The target is a MoaD family protein from Bacteria candidate phyla.

Target sequence: MAVRVYIPTPFRRATKNKDQVELEAADIRRLLEQLEAEFSGLRGLVRNEQGEVHDHVNIYVNSEAIEALQGLATPLKDGDEVAIIPALAGGR

Starting nanobody, numbered sequentially along its chain: QVQLQESGGGLVQPGGSLRLSCAASGFTFSDRDMSWVRQAPGEGREWVSYIHPGGNLPYYADSVKGRFTIARDNVKNTLYLLMDSLKSDDTAVYYCARPRDDNPSIGDVDFFDVWGQGTQVTVSS

Folding the sequences together gives this model.
């Protein structure tokens, strides 16, 4: 039972050059916690110290931005695809 | 030399359509993520769309979702932005940008290492 996470080029060195990783998590918050635990080089890049996603990073579940879903509480199921997409700060 | 060159901008009425092109040279285009970014007069840059090398998983800012389509032709080394249902709020210089492939520093907010010169899109009645 796994969720596939797409790692964009800017973060790929932090995931040892993997463009995709598979993780098990019940929601986005837990997914990001597990991703950072497995790849410590990602700490601080996606989320701030308070565990909030940076304004310059977008997260998608099955091509839907988590802001249109339940944010970090967005539930995940087997076969879901998550993408981390860098954007400019203050993106509109 | 690594270069991106946009074209296809112009003046269009609200509700109209445009297709932007971005010709890439000097790198292996088919291996890289690509993005469109725009800047309206007097504003900061706004991310518009993002596409990975396979071209089958595009992502869009909420402001353009459902109206714009990003596409790529890896044979012609060209990135596209198909813009439909244009609004005055879409008036901006549109840039083709290549996401960086090095590890960013904590707090770094600049994720693109190559930019084109931009092409002007003006939507007015």
């Amino acid at each position: 039972m796994a969720v596939r996470v797409y790692i964009p080029t800017p973060f790929r060195r932090a995931t040892k050059n993997k463009d995709q990783v598979e993780l098990e998590a019940a929601d986005i918050r837990r997914l990001l916690e597990q991703l950072e635990a497995e790849f410590s080089g990602l700490r601080g890049l996606v989320r701030n110290e308070q565990g909030e996603v940076h304004d310059h990073v977008n997260i998608y579940v099955n091509s839907e931005a988590i802001e249109a879903l339940q944010g970090l509480a967005t539930p995940l199921k087997d076969g879901d695809e998550v993408a981390i997409i860098p954007a400019l700060a203050g993106g509109r | 030399q690594v270069q991106l060159q946009e074209s296809g901008g112009g003046l269009v009425q609200p509700g109209g359509s445009l297709r932007l092109s971005c010709a890439a040279s000097g790198f292996t285009f088919s291996d890289r993520d690509m993005s469109w970014v725009r800047q309206a007069p007097g504003e900061g840059r706004e991310w518009v769309s993002y596409i990975h090398p396979g071209g089958n998983l595009p992502y869009y800012a909420d402001s353009v979702k459902g109206r714009f389509t990003i596409a790529r032709d890896n044979v012609k080394n060209t990135l596209y932005l198909l813009m439909d249902s244009l609004k005055s709020d879409d008036t901006a210089v549109y840039y083709c940008a290549r996401p960086r492939d090095d590890n960013p520093s904590i707090g770094d907010v600049d994720f693109f290492d190559v930019w084109g010169q931009g092409t002007q899109v003006t939507v007015s009645s």

All structures and binding effects described here are predicted by computation, and none has been measured.

Does changing the binder's proline 99 to isoleucine favour or disfavour binding? In the starting design, Pro99 sits in CDR3 against the target's Pro10.

Prediction: It strongly favours binding. Ile99 keeps that contact and also reaches the target's Pro86, probably filling a nonpolar space between the two rings. Elsewhere, binder Tyr50 gains a hydrogen bond to target Tyr6. This variant becomes the reference, the best design so far, on which further edits are made.

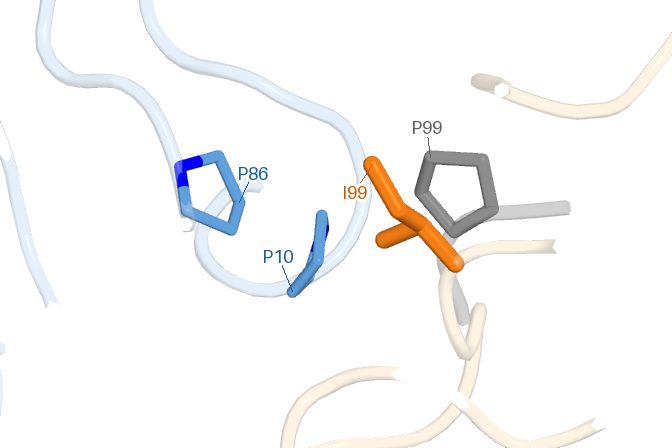
Proline 99 to isoleucine, with the old side chain gray, the new one orange, and the target's Pro10 and Pro86 blue. The close-ups each come from a single predicted structure, whose polar contacts are dashed; the text follows the consensus of the predictions, so the two can differ.

Would aspartate 101 to leucine and asparagine 103 to valine, adopted together in CDR3, be worth keeping? Asp101 only grazes the target's Thr9, while Asn103 rests against its Arg13.

Prediction: Yes, binding improves, and both edits enter the reference. Leu101 stays at the fringe, but Val103 meets target Pro10 and Phe11 and forms a backbone-to-backbone hydrogen bond with Pro10. Binder Arg100 and Pro104 lose some packing. Nonpolar side chains may suit this patch, though neither edit can be credited alone.

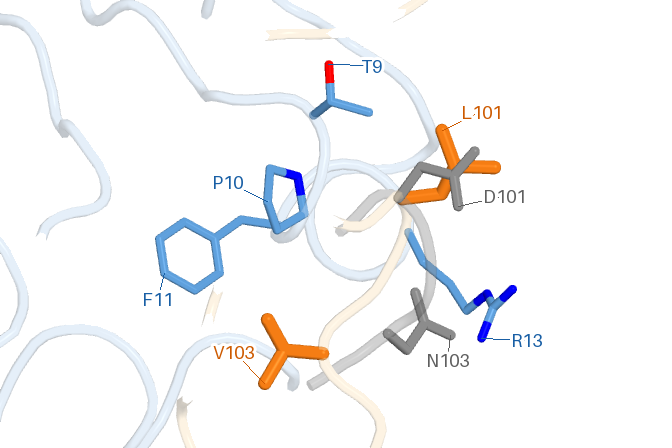
Aspartate 101 to leucine and asparagine 103 to valine, beside target Thr9, Pro10, Phe11 and Arg13.

Does tyrosine 50 to isoleucine give the target a stronger partner than the reference? Tyr50, in CDR2, hydrogen bonds to target Tyr6 and lies against Tyr6, Ile85 and Pro86.

Prediction: No, a far weaker one. The variant cannot be placed reliably on the target, so its contacts are unknown. A short, branched side chain probably cannot span the strand residues that the aromatic ring covers.

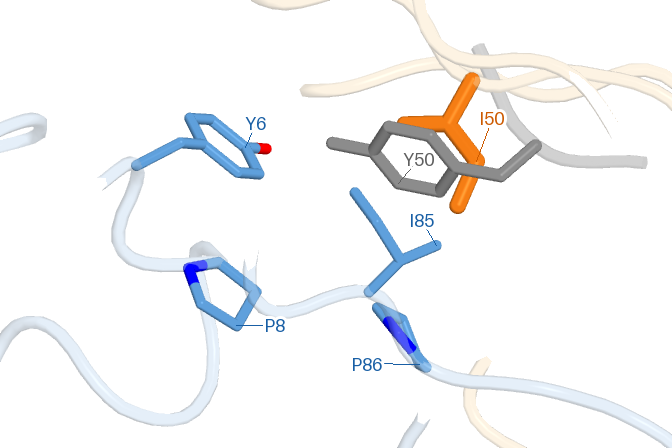
Tyrosine 50 to isoleucine, with target Tyr6, Pro8, Ile85 and Pro86.

Does phenylalanine 111 to isoleucine leave the target bound more firmly than the reference does? This CDR3 ring nestles among the target's Pro10, Phe11, His56, Val57 and Pro86.

Prediction: No, much less firmly. Ile111 retains only Pro86, and binder Tyr50 loses its own contact with that proline. Nonpolar character alone seems insufficient in a pocket that accommodates a broad, flat ring.

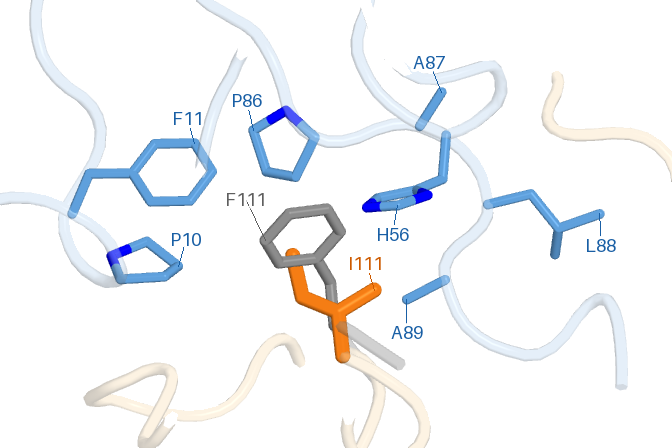
Phenylalanine 111 to isoleucine, among target residues including Pro10, Phe11, His56 and Pro86.

Is binding preserved, improved or reduced following valine 109 to glycine? Val109, in CDR3, leans on the target's His56.

Prediction: Preserved, and the reference stays as it is. Gly109 only brushes target His56 and Ala87, which suggests that the valine's contact contributes little.

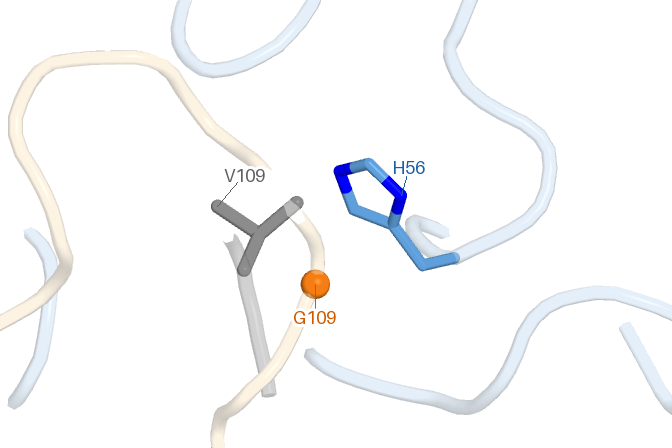
Valine 109 to glycine, next to target His56.

Does isoleucine 99 to tryptophan favour or disfavour binding? Ile99 of CDR3 bridges the target's Pro10 and Pro86.

Prediction: It strongly disfavours binding, so Ile99 stays. No trustworthy bound arrangement emerges. The likely reason is size, since a space that suits isoleucine better than proline may still be too tight for tryptophan's double ring.

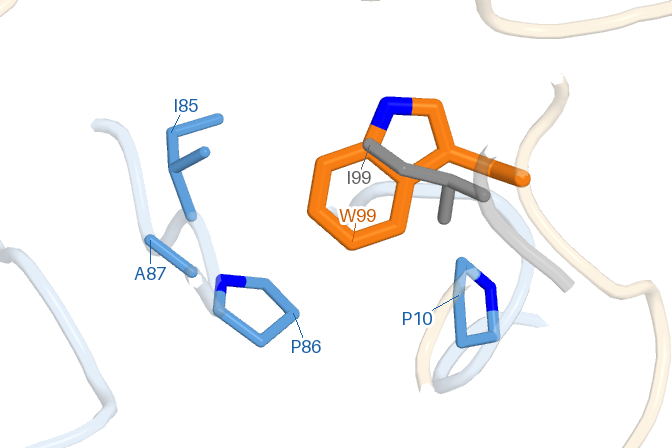
Isoleucine 99 to tryptophan, with target Pro10, Ile85, Pro86 and Ala87.

If leucine 57 to isoleucine and phenylalanine 112 to leucine were adopted, would they be worth keeping? Leu57 in CDR2 touches target Tyr6, and Phe112 in CDR3 covers target Ala87 and Leu88.

Prediction: No, binding declines sharply. Ile57 still touches Tyr6, while Leu112 keeps Leu88 but loses Ala87. Reduced coverage of that target loop could be responsible, but so could the altered branching at position 57, because the edits are not tested apart.

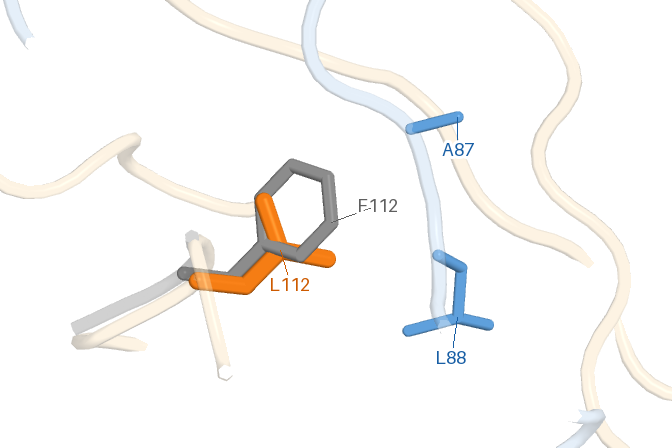
Phenylalanine 112 to leucine, beside target Ala87 and Leu88.

Does histidine 52 to aspartate make the nanobody a stronger partner for the target? His52, in CDR2, sits against target Tyr6.

Prediction: Yes, a stronger partner, and this variant becomes the reference. Asp52 hardly reaches Tyr6, but binder Asp33 in CDR1 regains a hydrogen bond to the backbone of target Thr9, lost when Ile99 came in. The benefit may be indirect, with the smaller side chain letting its neighbours settle.

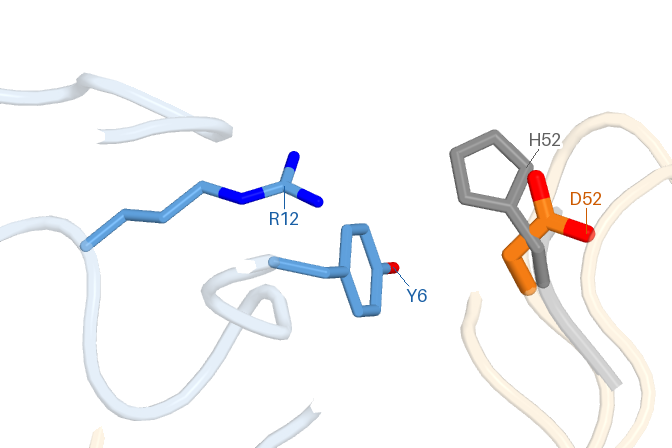
Histidine 52 to aspartate, with target Tyr6 and Arg12.

Is the target held more firmly after arginine 100 to lysine? Arg100, in CDR3, makes only glancing contact with target Pro10.

Prediction: No, about as firmly, so Arg100 remains. Lys100 is similarly peripheral to Pro10, and exchanging one positive side chain for another probably changes little that the target encounters.

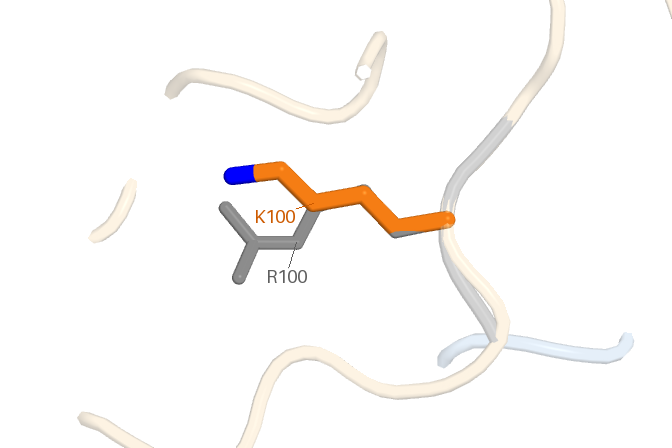
Arginine 100 to lysine, with no target residue near enough to draw.

Is binding preserved, improved or reduced following tyrosine 50 to phenylalanine? The CDR2 tyrosine contacts target Tyr6, Ile85 and Pro86, with a hydrogen bond to Tyr6.

Prediction: Reduced. Phe50 keeps the ring contacts but has no hydroxyl for the hydrogen bond. Binder Asp33 picks up its own bond to target Tyr6, and binder Asp52 now rests against that residue, apparently without making up the loss. The hydroxyl therefore seems useful in itself.

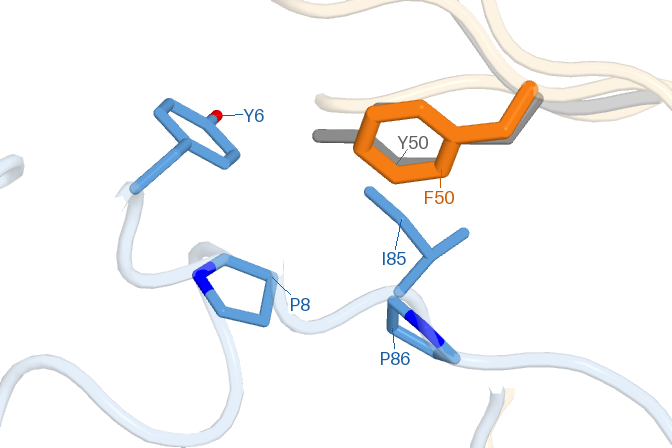
Tyrosine 50 to phenylalanine, beside target Tyr6, Pro8, Ile85 and Pro86.

Does tyrosine 50 to methionine favour or disfavour binding? The reference still has Tyr50 bonded to target Tyr6 and lying across Ile85 and Pro86.

Prediction: It disfavours binding by a wide margin. Met50 reaches Ile85 and Pro86 but loses Tyr6 altogether. Despite some gains elsewhere, binder Trp47, Phe111 and Phe112 also shed contacts. Taken with the isoleucine and phenylalanine variants, this suggests that the ring does much of the work and the hydroxyl adds to it.

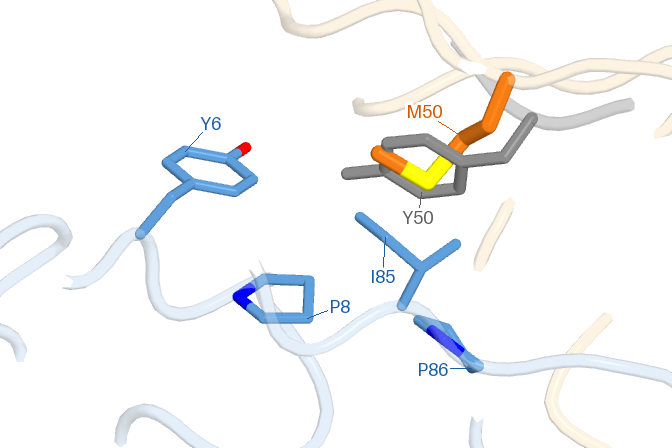
Tyrosine 50 to methionine, near target Tyr6, Pro8, Ile85 and Pro86.

Would isoleucine 106 to leucine be worth keeping for binding purposes? Ile106, in CDR3, rests on Gly44 in a target loop.

Prediction: Not especially; binding barely changes, and the edit is not carried forward. Leu106 touches target Leu45 as well as Gly44, but the two similarly sized nonpolar side chains appear interchangeable here.

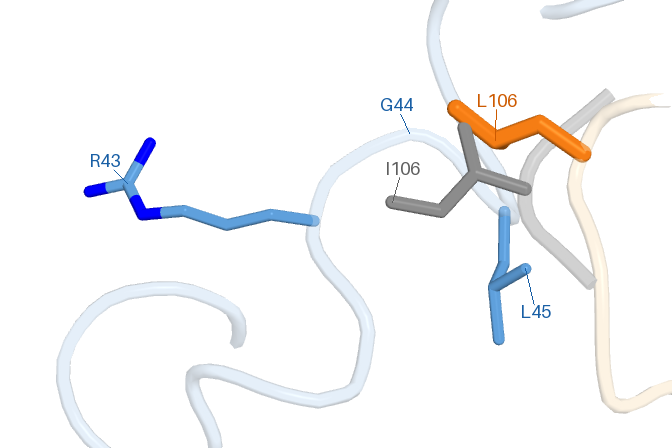
Isoleucine 106 to leucine, with target Arg43, Gly44 and Leu45.

Does phenylalanine 111 to tyrosine give the target a stronger partner than the reference? Phe111 of CDR3 occupies the pocket formed by target Pro10, Phe11, His56, Val57 and Pro86.

Prediction: No, a roughly equivalent one, so Phe111 stays. Tyr111 keeps Phe11, His56 and Pro86 and adds a hydrogen bond to His56. It gives up Pro10 and Val57, and binder Tyr50 loses target Pro86. The polar gain may offset the lost packing while the pocket retains an aromatic ring.

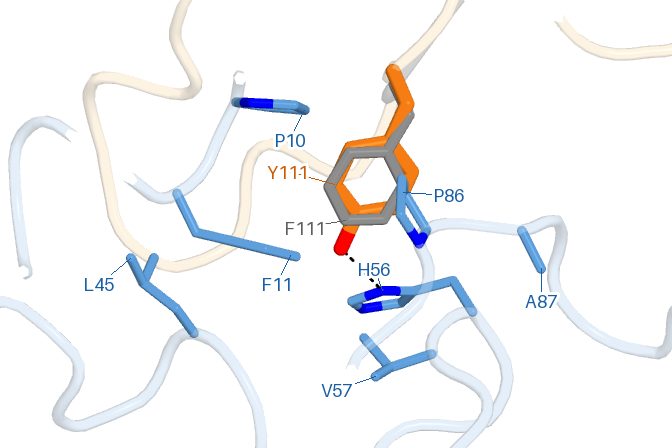
Phenylalanine 111 to tyrosine, among target Pro10, Phe11, Leu45, His56, Val57, Pro86 and Ala87.

Does valine 103 to isoleucine leave the target bound more firmly? In the current reference, this CDR3 residue engages target Pro10 through a hydrogen bond between their backbones.

Prediction: No, about as firmly, and Val103 is retained. Ile103 keeps the bond and adds contacts with target Pro10, Phe11 and Leu45. Those extra contacts bring no clear benefit, perhaps because the backbone bond, which either residue can make, matters more.

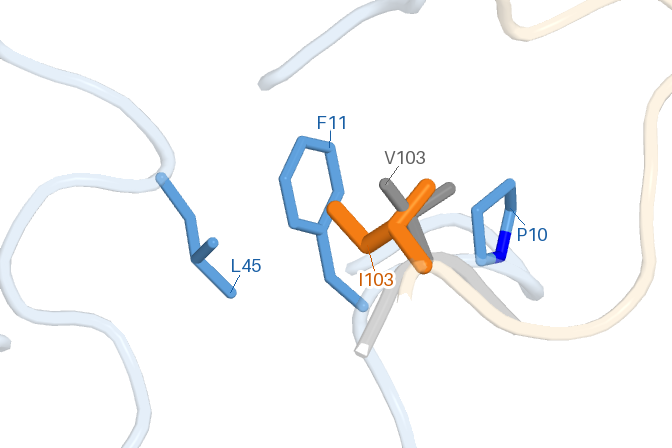
Valine 103 to isoleucine, beside target Pro10, Phe11 and Leu45.

Is binding preserved, improved or reduced following phenylalanine 111 to aspartate? The reference's CDR3 ring touches target Pro10, Phe11, His56, Val57 and Pro86.

Prediction: Greatly reduced. Asp111 hydrogen bonds to His56 and touches Pro86 but leaves the rest of the pocket. The binder's framework residues Val37 and Trp47 also lose target Leu88 and Ile85, respectively. A hydrogen bond probably cannot repay the cost of removing the ring and placing a charge in largely nonpolar surroundings.

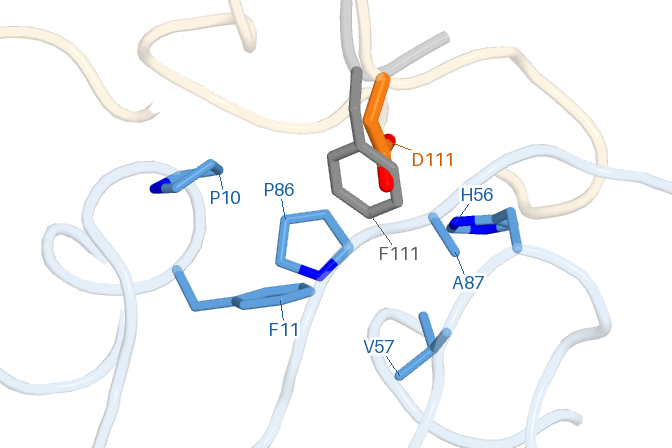
Phenylalanine 111 to aspartate, with target Pro10, Phe11, His56, Val57, Pro86 and Ala87.

Does arginine 100 to tyrosine favour or disfavour binding? Arg100 of CDR3 just skims the target's Pro10.

Prediction: It does neither, and the reference is unchanged. Tyr100 also only skims Pro10. As with lysine, the side chain seems too far from the target for its chemistry to matter much.

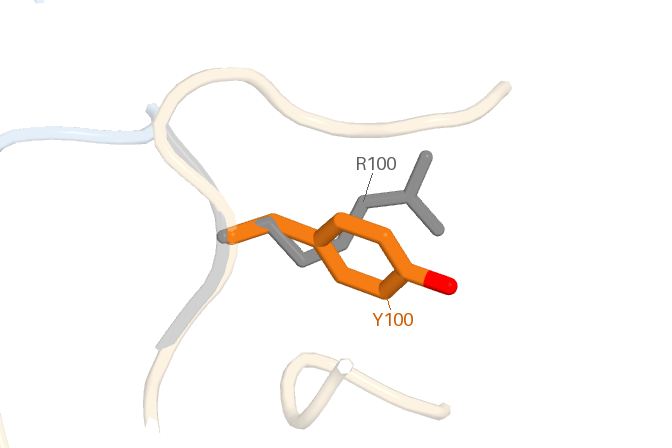
Arginine 100 to tyrosine, with no target residue within drawing distance.

The best design overall carries histidine 52 to aspartate, proline 99 to isoleucine, aspartate 101 to leucine and asparagine 103 to valine. It is predicted to bind far better than the start, and its interface is modelled with confidence.

Final sequence: QVQLQESGGGLVQPGGSLRLSCAASGFTFSDRDMSWVRQAPGEGREWVSYIDPGGNLPYYADSVKGRFTIARDNVKNTLYLLMDSLKSDDTAVYYCARIRLDVPSIGDVDFFDVWGQGTQVTVSS

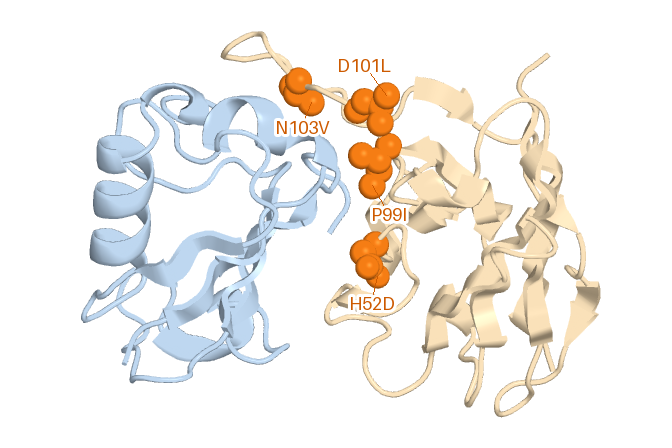
The whole final complex, with the target pale blue, the binder pale orange, and side chains that differ from the start as orange spheres.

The predictions favour a binder that closely covers the target's largely nonpolar surface around Pro10, Phe11 and Ile85 to Leu88. Binder position 50 does best with tyrosine, whose ring and hydroxyl both engage target Tyr6. Position 111 calls for an aromatic ring, either phenylalanine or tyrosine, and position 99 for a medium nonpolar side chain such as isoleucine.

Around this core, the predictions favour aspartate over histidine at binder position 52, Leu101 together with Val103, and keeping Leu57 and Phe112 as a pair. Positions 100, 106 and 109 tolerate the substitutions tried. The modelled interface also draws on binder Trp47 and Tyr59, and on salt bridges from binder Lys65 and Asp102 to target Glu64 and Arg13, respectively, although no variant tests these.

For predicted binding, the things to avoid are removing the ring at position 50 or 111, putting a small charged residue at 111, and crowding position 99 with a side chain as large as tryptophan.